# Reviewing a nanobody against a Wzt C-terminal domain-containing protein

The target is a bacterial Wzt C-terminal domain-containing protein, and the sequence below may be one domain of it. The binder is a nanobody of 126 residues. Residues are numbered sequentially along each chain, not by an antibody scheme.

Target sequence: MASSVSKETKQSKDLKLELLYTLFCDDVRLEVGNKLSLMGVFQNIMVQQLPVSLIKFAVVNHWQGEGEYLSEVRILTPDRKLPVVVSQPTRFEIASRGFADNISFFVNVTFPSAGEYWVQTLINSNLFDEQPLTITDGRESPPMGSSDVVH

Starting nanobody: EVQLVESGGGLVQPGGSLRLSCAASGRTFSSYIMAWFRQAPGQEREFVAGISRDGVLTLYADSVRGRFTNSRDNSKNTLYLQMNSLRAEDTAVYYCAALEGGRALIIPLGRGSYYWGQGTLVTVSS

Structure prediction before any mutation:
Amino acid sequence: MASSVSKETKQSKDLKLELLYTLFCDDVRLEVGNKLSLMGVFQNIMVQQLPVSLIKFAVVNHWQGEGEYLSEVRILTPDRKLPVVVSQPTRFEIASRGFADNISFFVNVTFPSAGEYWVQTLINSNLFDEQPLTITDGRESPPMGSSDVVH
Amino acid sequence: EVQLVESGGGLVQPGGSLRLSCAASGRTFSSYIMAWFRQAPGQEREFVAGISRDGVLTLYADSVRGRFTNSRDNSKNTLYLQMNSLRAEDTAVYYCAALEGGRALIIPLGRGSYYWGQGTLVTVSS
């Protein structure tokens, strides 16, 4: 039996890249010196109707490392089968032992249903990280109580 | 690839106004997210304003918000920066930048994969 499988294939490009955080927020302000202020940080959104469209929000990735990379951010439905929104692949670079920020603004994104959506960050077309974004239907109160009073 | 040429820089007194233009040629202008950056002597290049492909989403550095207006005319392949209430600290070389984009407005603050113009000098001095 062929037991001579080479271990040299393991010498692929070593990624010196760490994702220190990913945050979702309503807006980003860029301060003097390219510093960031993240406005309205969230992990879930309560809505009064579905489907719902978010007018604008941001996904912020904060990186440490070195090298050049292609980054993509996409949001998938809870079953991970369909994209809700995707960004274009975007090249970024980090100087040796440096930091980088990627700000991805999305506009008019429609969420068809409540659930845990998946915000994925890809590096060089490979899944690097994913975080849940929860859309909660604020109309999930007891169905009979409030319907007895119509105004 | 896209070629970018800035114009409209010059000398202006504090409180004055300038309008910068960035003419694009080459690849389709409407496929790019567009941005303005500036660089003062001895400083790192800093973000000023960004605008989505369709012009609907804009982002401004806090130091210029309310004073500068970024806009685009895709029929003329031109990006504009209207600068009002200019201050001495606005003195810099202003660069037009283009990034291929989709529905998202993506602003890499590191180096990014921007196509850059040559820059236009704005001097605010009394």

Every structure and outcome here is computed, not measured: a structure prediction model supplied interface scores, and the effect of each mutation was read from how those scores compared. Whether any of these nanobodies binds in reality is unknown.

In the starting model, the nanobody sat on a strand-rich face of the target, using its framework, CDR2 and a long CDR3. Framework residues Arg45 and Phe47 formed backbone hydrogen bonds to the target's Asn34, and Phe47 also lay against the target's Leu30. In CDR2, Leu57 covered the target's Lys56, Phe105 and Val107, while Leu59 met its Leu30 and Phe105.

CDR3 supplied most of the remaining contacts. Its Leu105, Ile107, Leu109 and Ser113 shared backbone-to-backbone hydrogen bonds with the target's Phe105, Ile103, Asp101 and Arg91, respectively. Two spots looked less comfortable: the nanobody's Asp62 was near the target's Glu31, and its Arg65 near the target's Arg29, each a pairing of like charges. This design was the first reference, and each round below was compared with the reference of the moment.

## Round 1: p.Leu109Phe

Leu109, in the nanobody's CDR3, rested against the target's Leu30 and Ile103 and shared a backbone-to-backbone hydrogen bond with its Asp101. The mutation put an aromatic ring in place of the branched aliphatic chain. It underperformed the reference in silico, and the reference stayed as it was. The model did not place Phe109 reliably, so its contacts cannot be read. The ring's larger size may have suited this spot poorly.

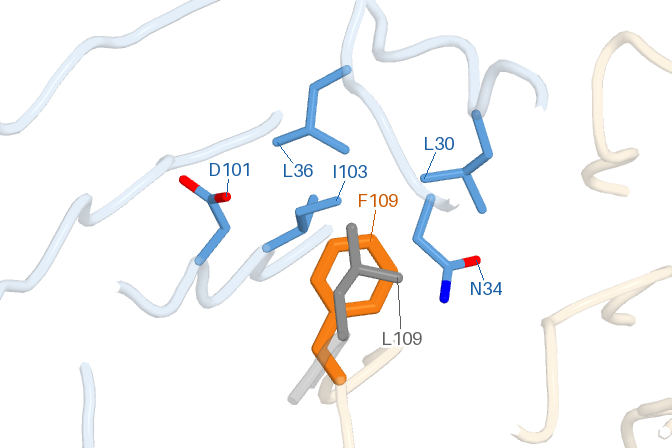
Close-up of p.Leu109Phe near the target's Leu30, Asn34, Leu36, Asp101 and Ile103, with the old side chain in gray, the new one in orange and the target's residues in blue. The close-ups each come from a single predicted structure, whose polar contacts are dashed; some don't hold up in repeat predictions, and the text doesn't count them.

## Round 2: p.Leu57Phe, p.Gly101Val, p.Ile106Asn and p.Leu109Thr

Four mutations came together. Leu57 covered the target's Lys56, Phe105 and Val107; Gly101 only grazed its Gln88; Ile106 sat against its Ser87, Thr90 and Ser104; and Leu109 held the contacts described above. The set was predicted to bind worse, and none of it was carried forward. No dependable placement emerged for the four new residues. Two of the changes exchanged greasy side chains for polar ones, which may have cost hydrophobic contact, but the round cannot say which mutation did the harm.

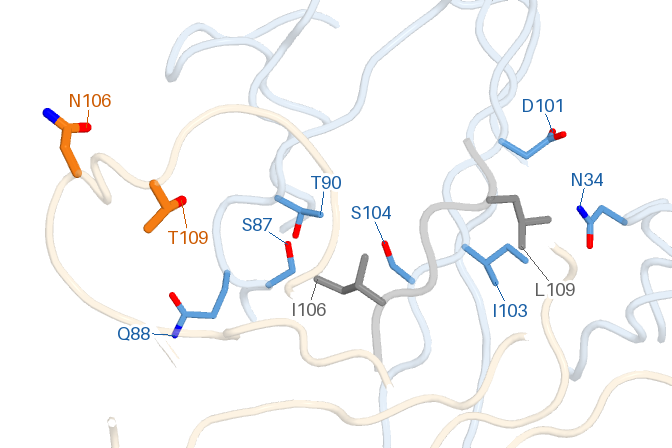
Close-up of p.Ile106Asn and p.Leu109Thr, laid onto the earlier design's pose, near the target's Asn34, Ser87, Gln88, Thr90, Asp101, Ile103 and Ser104.

## Round 3: p.Leu109Tyr

The reference still had Leu109 against the target's Leu30 and Ile103, with its backbone bonded to Asp101. This mutation brought in a ring carrying a hydroxyl group. It was computed to be unfavorable, so Leu109 was kept. The position of Tyr109 was too uncertain to interpret. As with Phe at this site, bulk is a plausible cause.

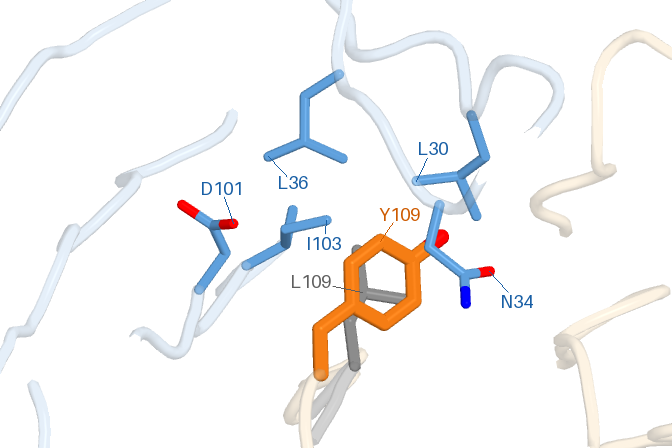
Close-up of p.Leu109Tyr near the target's Leu30, Asn34, Leu36, Asp101 and Ile103.

## Round 4: p.Pro108Asn

Pro108, in CDR3, made only light contact with the target's Thr90, Arg91, Asp101 and Asn102. The mutation exchanged a rigid, nonpolar residue for a polar amide. It was predicted to be tolerated, scoring about level with the reference, which was left unchanged. In the model, the Asn108 side chain hydrogen-bonded to the backbone of the target's Arg91 and also bonded with its Asn102, while the nanobody's Ile107 now lay against the target's Ile103. These added contacts brought no clear predicted gain, and the model does not show why.

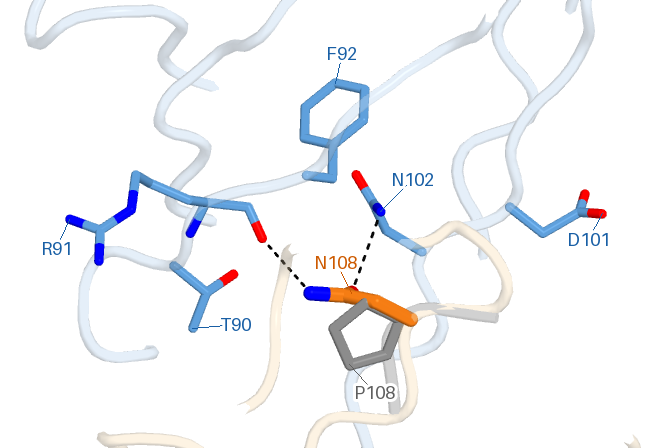
Close-up of p.Pro108Asn near the target's Thr90, Arg91, Phe92, Asp101 and Asn102.

## Round 5: p.Leu59Val, p.Ile106Trp, p.Pro108Gly and p.Gly112Phe

Leu59 met the target's Leu30 and Phe105 from CDR2, and Ile106 sat against its Ser87, Thr90 and Ser104. Pro108 and Gly112 had only slight contacts, the latter with Arg91. Together the four mutations underperformed in silico, and all were dropped. None of the new residues was placed with confidence. The set shortened one hydrophobic side chain and added two large aromatic ones, so a poorer fit is a reasonable guess, though no single change can be blamed.

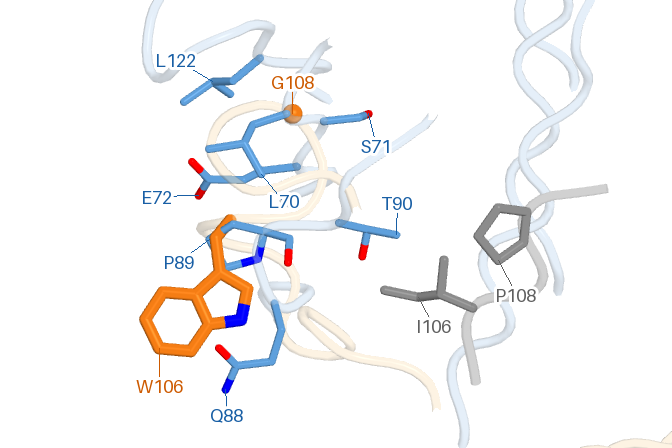
Close-up of p.Ile106Trp and p.Pro108Gly, laid onto the earlier design's pose, near the target's Leu70, Ser71, Glu72, Gln88, Pro89, Thr90 and Leu122.

## Round 6: p.Arg103Ile

Arg103, in CDR3, lightly touched the target's Val84, Val85 and Val107. The mutation removed its positive charge and left a hydrophobic side chain near those valines. The result was essentially neutral, and the reference kept Arg103. The new side chain had no trustworthy position. The small effect fits a residue whose side chain contributed little to begin with.

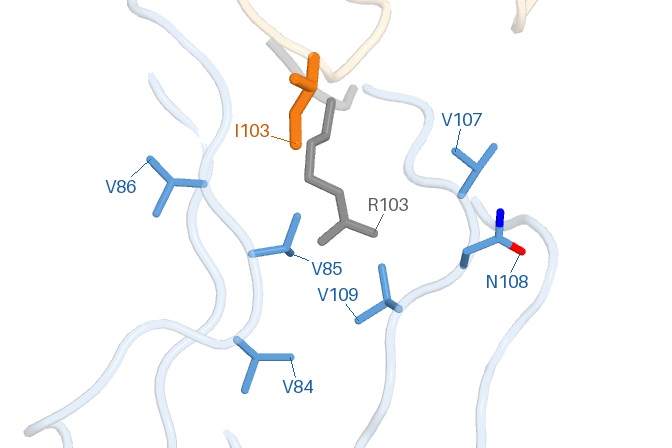
Close-up of p.Arg103Ile near the target's Val84, Val85, Val86, Val107, Asn108 and Val109.

## Round 7: p.Leu99Pro

Leu99, near the start of CDR3, lay against the target's Thr90. The mutation introduced a shorter, more rigid side chain. It was predicted to be damaging, and Leu99 remained in the reference. Pro99 could not be located with confidence. Its smaller size may have weakened the contact with Thr90.

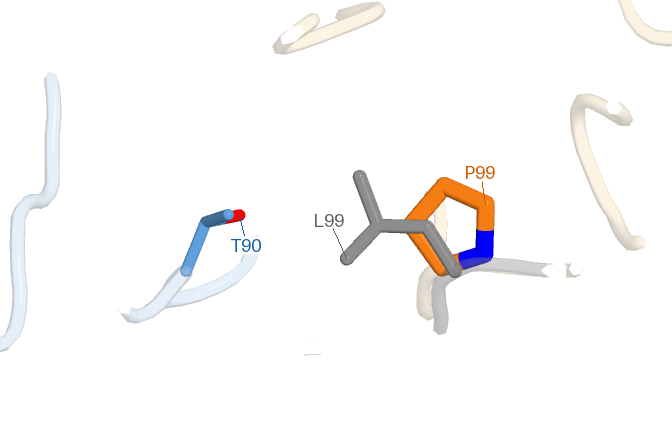
Close-up of p.Leu99Pro near the target's Thr90.

## Round 8: p.Leu59Tyr

Leu59 sat over the target's Leu30 and Phe105. The mutation replaced it with a larger aromatic residue bearing a hydroxyl group. It was predicted to bind worse, and the reference did not change. The modelled position of Tyr59 was unreliable. Its size is the likeliest difficulty, although no contact confirms this.

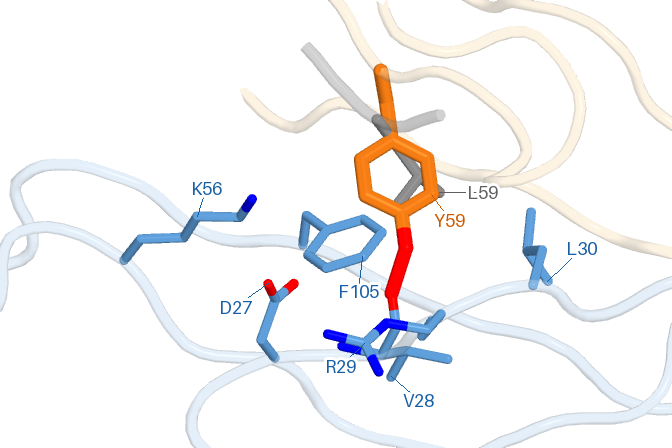
Close-up of p.Leu59Tyr near the target's Asp27, Val28, Arg29, Leu30, Lys56 and Phe105.

## Round 9: p.Leu59His, p.Leu99Gln, p.Ile106Asn and p.Gly110Ser

Before this round, Leu59 touched the target's Leu30 and Phe105, Leu99 its Thr90, and Ile106 its Ser87, Thr90 and Ser104, while Gly110 came only just within reach of its Asp101. The four mutations together were predicted to bind better, and all four were carried into a new reference.

His59 kept contact with the target's Phe105, and its side chain hydrogen-bonded to the backbone of Val28. Asn106 bonded with Ser104, and the Ser110 side chain with the backbone of Glu93. Gln99 had only a faint contact with Thr90. Elsewhere, the nanobody's Ile107 gained contact with the target's Ile103, while its Ala104 lost Ser87. The new polar side chains probably helped as a group, but their separate shares are unknown.

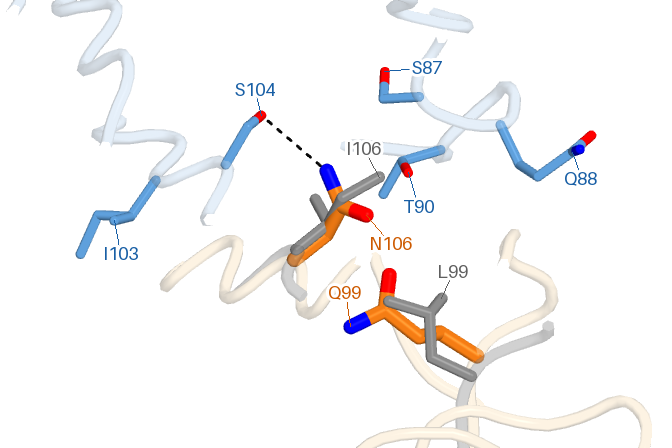
Close-up of p.Ile106Asn and p.Leu99Gln near the target's Ser87, Gln88, Thr90, Ile103 and Ser104.

## Round 10: p.Leu57Ile

In the new reference, Leu57 lay against the target's Val107. The mutation kept the size and greasiness of the side chain but moved its branch point. It outperformed the reference in silico, and Ile57 was carried forward. Ile57 still met Val107, and the nanobody's Ala104 regained contact with the target's Ser87. Since the two side chains are so alike chemically, a better fit of shape is the most likely reason.

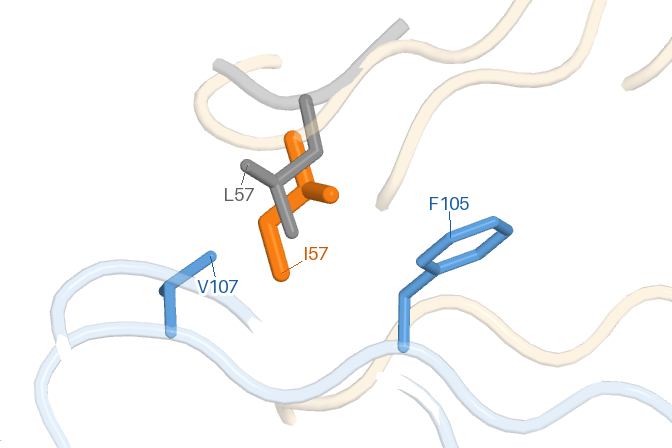
Close-up of p.Leu57Ile near the target's Phe105 and Val107.

## Round 11: p.Leu109Phe

The mutation from Round 1 returned in a changed background. Leu109 now touched the target's Leu30 and kept its backbone-to-backbone hydrogen bond with Asp101. Once more, the change was computed to be unfavorable, and Leu109 stayed. This time Phe109 was clearly placed, reaching the target's Leu30, Asn34, Leu36, Asp101 and Ile103.

Two CDR2 residues also gained contacts, Ile57 with the target's Phe105 and His59 with its Leu30. However, the side chain of the nanobody's Glu46 lost its hydrogen bond to the backbone of the target's Gly33. Wider contact did not improve the prediction, perhaps because the bulkier ring disturbed its surroundings.

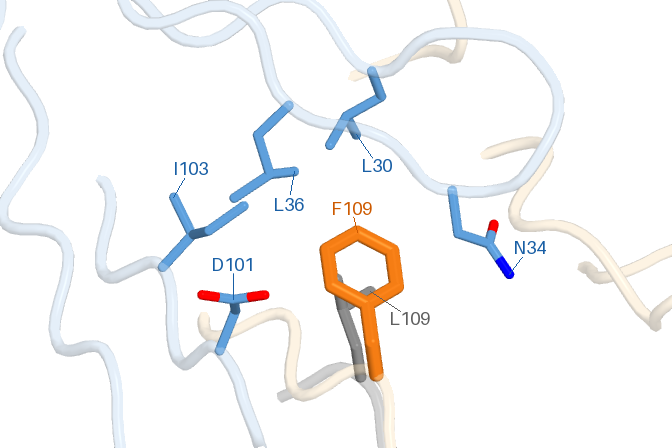
Close-up of p.Leu109Phe in the later reference, near the target's Leu30, Asn34, Leu36, Asp101 and Ile103.

## Round 12: p.Gly101Thr, p.Gly102Arg, p.Leu105Lys and p.Ser113Ile

Gly101 and Gly102 brushed the target's Gln88. Leu105 lay against its Phe105 and paired with it backbone to backbone, and the Ser113 side chain hydrogen-bonded to the backbone of Arg91. Together, these mutations were predicted to be strongly damaging, and the reference kept all four original residues. The new ones had no dependable positions. Placing a charged lysine where a leucine had met a phenylalanine is one plausible cause, but the round does not isolate it.

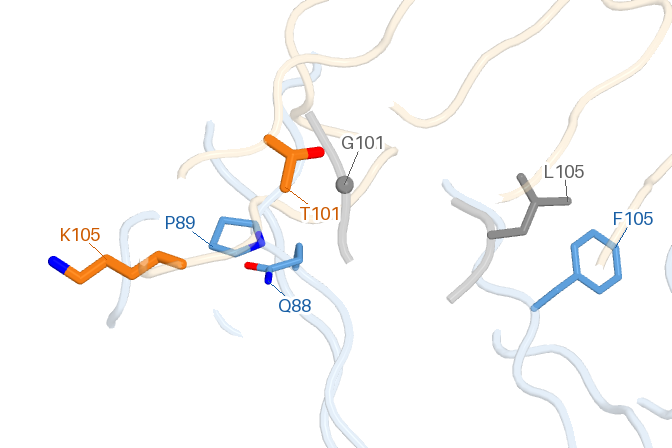
Close-up of p.Leu105Lys and p.Gly101Thr, laid onto the earlier design's pose, near the target's Gln88, Pro89 and Phe105.

## Round 13: p.Gly112Lys

Gly112, late in CDR3, made slight contact with the target's Glu68, Arg91 and Glu93. The mutation added a long, positively charged side chain close to those two acids. It was predicted to bind worse, and Gly112 was retained. Yet Lys112 was modelled in salt bridges with both Glu68 and Glu93, and its backbone hydrogen-bonded to Arg91. The contacts therefore do not explain the loss. The bulk of a side chain where glycine had none may have outweighed the attraction.

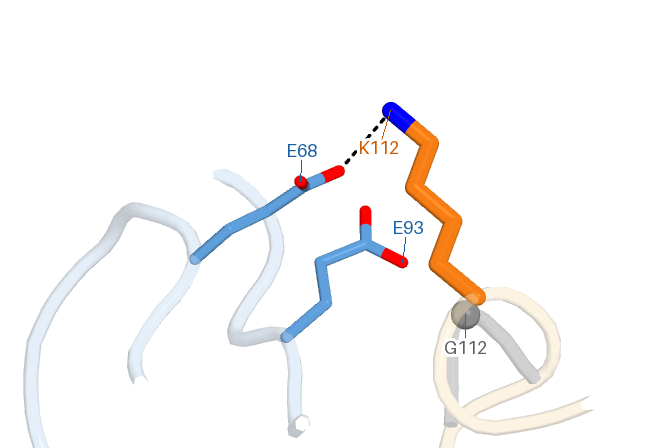
Close-up of p.Gly112Lys near the target's Glu68 and Glu93.

## Round 14: p.Leu105Met

Leu105 lay against the target's Phe105 and shared a backbone-to-backbone hydrogen bond with it. The mutation replaced it with another hydrophobic residue, longer and unbranched. It underperformed by a large margin in silico, and Leu105 stayed. Met105 was not placed reliably. The site may be sensitive to side-chain shape, but nothing in the model accounts for so large a drop.

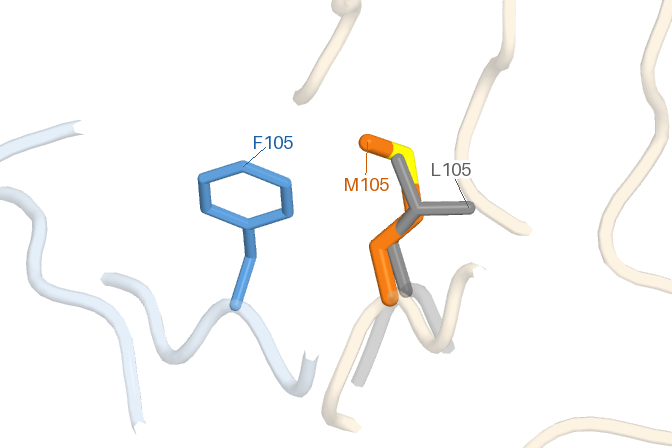
Close-up of p.Leu105Met near the target's Phe105.

## Round 15: p.Pro108Asn

This mutation had been seen in Round 4, but the reference had since changed, and Pro108 now lay against the target's Thr90. Here it was predicted to be advantageous, and Asn108 was carried forward. The Asn108 side chain hydrogen-bonded to the backbone of the target's Arg91, and the nanobody's Leu109 gained contact with Asn34. A polar group able to form that bond is a likely source of the gain, though its benefit evidently depended on the background.

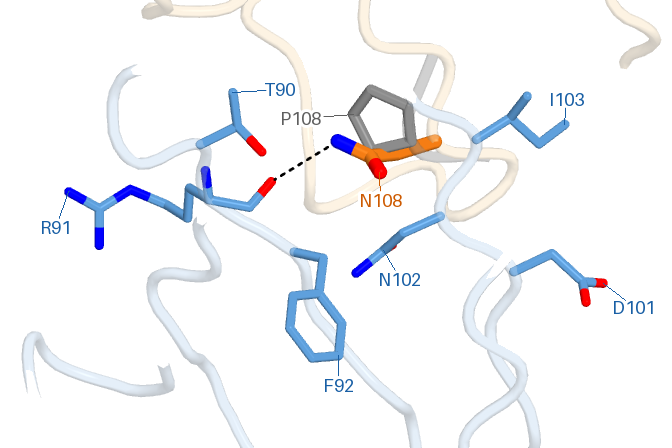
Close-up of p.Pro108Asn in the later reference, near the target's Thr90, Arg91, Phe92, Asp101, Asn102 and Ile103.

## Round 16: p.Ser113Trp

Ser113, near the end of CDR3, had only marginal contact with the target's Arg91, Phe92 and Glu93. The mutation exchanged a small polar residue for the largest aromatic one. It was computed to be highly unfavorable, and Ser113 was kept. Trp113 itself made just a glancing contact with Arg91, although the nanobody's His59 and Tyr114 gained contact with the target's Leu30 and Arg91. The listed contacts do not explain the size of the loss; crowding by the large side chain is possible.

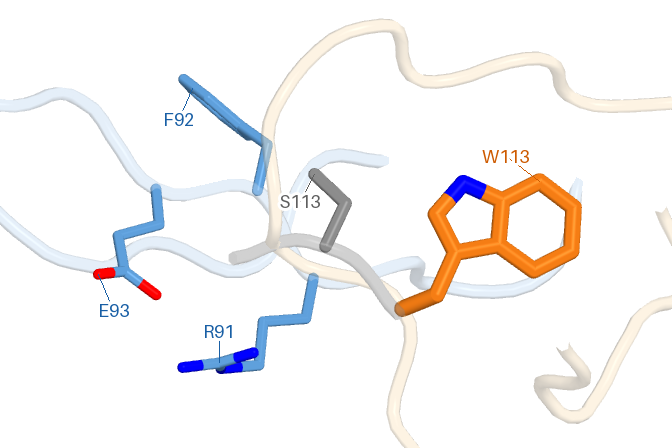
Close-up of p.Ser113Trp near the target's Arg91, Phe92 and Glu93.

## Round 17: p.Arg103Gly

In the current reference, Arg103 had no steady contact with the target. The mutation removed its long, charged side chain altogether. It outperformed the reference in silico, and Gly103 was adopted. Gly103 came lightly against the target's Ser87, Phe105 and Phe106.

Nearby, the Gln99 side chain and the Glu100 backbone each gained a hydrogen bond to the target's Thr90, and Gly102 paired backbone to backbone with Gln88. In exchange, Ala104 lost Phe106, Asn106 lost its contact with Thr90, and Asn108 lost its bond to the Arg91 backbone. Removing a bulky side chain that was doing little may have let the loop settle closer.

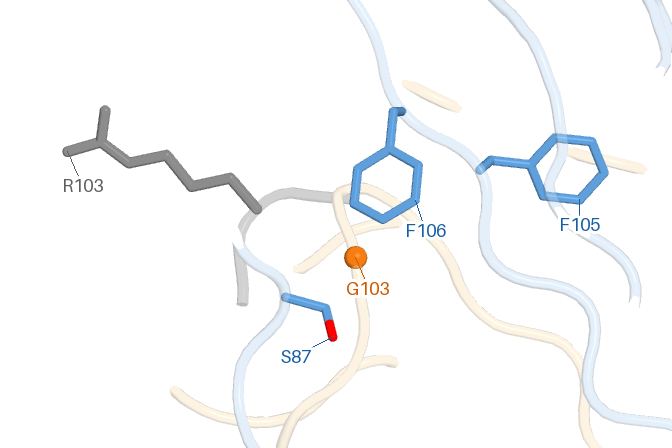
Close-up of p.Arg103Gly, with the old binder laid onto the new pose, near the target's Ser87, Phe105 and Phe106.

## The final design and what this target wants

The Round 17 design was the overall best. It was predicted to be far better than the start, with a confidently modelled interface, and it combined p.Leu57Ile, p.Leu59His, p.Leu99Gln, p.Arg103Gly, p.Ile106Asn, p.Pro108Asn and p.Gly110Ser.

Final nanobody: EVQLVESGGGLVQPGGSLRLSCAASGRTFSSYIMAWFRQAPGQEREFVAGISRDGVITHYADSVRGRFTNSRDNSKNTLYLQMNSLRAEDTAVYYCAAQEGGGALNINLSRGSYYWGQGTLVTVSS

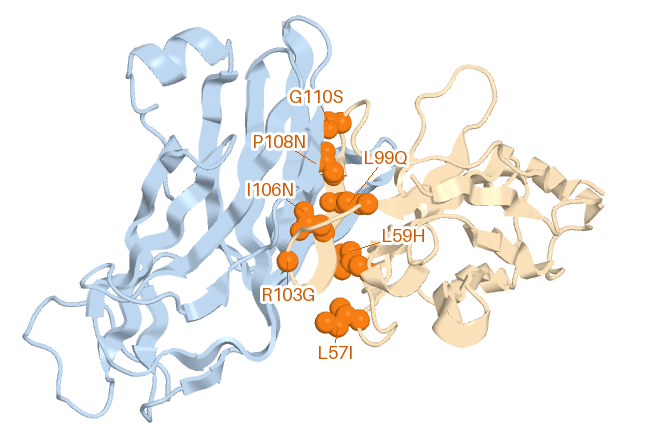
The whole final complex, with the target in pale blue, the nanobody in pale orange and the side chains that differ from the start as orange spheres.

The predictions favored a few well-fitted hydrophobic contacts surrounded by polar ones. Leu105 and Leu109 in CDR3 were the clearest positions to keep. Leu105 met the target's Phe105, and even methionine was heavily penalized there. Leu109 met Leu30, Asn34, Leu36 and Asp101, and both phenylalanine and tyrosine did worse. In CDR2, isoleucine was favored at 57, against the target's Val107. Framework residues Arg45, Glu46 and Phe47 anchored the edge around Gly33 and Asn34.

Around this core, the favored side chains were polar and modest in size. In the final model, His59 bonded to the backbone of the target's Val28, Gln99 to Thr90, Asn106 to Asn102 and Ser104, and Ser110 to the backbone of Glu93. These four arrived together, so their individual worth remains open, and Asn106 had also been part of a losing set. Asn108 helped only in the later background, and its bond to Arg91 was absent from the final model.

Small residues were favored where CDR3 ran close to the target. Glycine did best at 103, and glycine at 112 outdid lysine despite lysine's modelled salt bridges. Serine at 113 was strongly preferred to tryptophan. Substitutions at 101 and 102 appeared only in losing sets, which is weaker evidence for keeping those glycines.

The predictions advise against large aromatics at 59, 109 and 113, proline at 99, and any assumption that more contacts mean a better design. Charge still offers something to examine. Asp62 and Arg111 formed salt bridges with the target's Arg29 and Glu93, but Asp62 remained near Glu31 and Arg65 near Arg29. No mutation tested either of those like-charge pairings.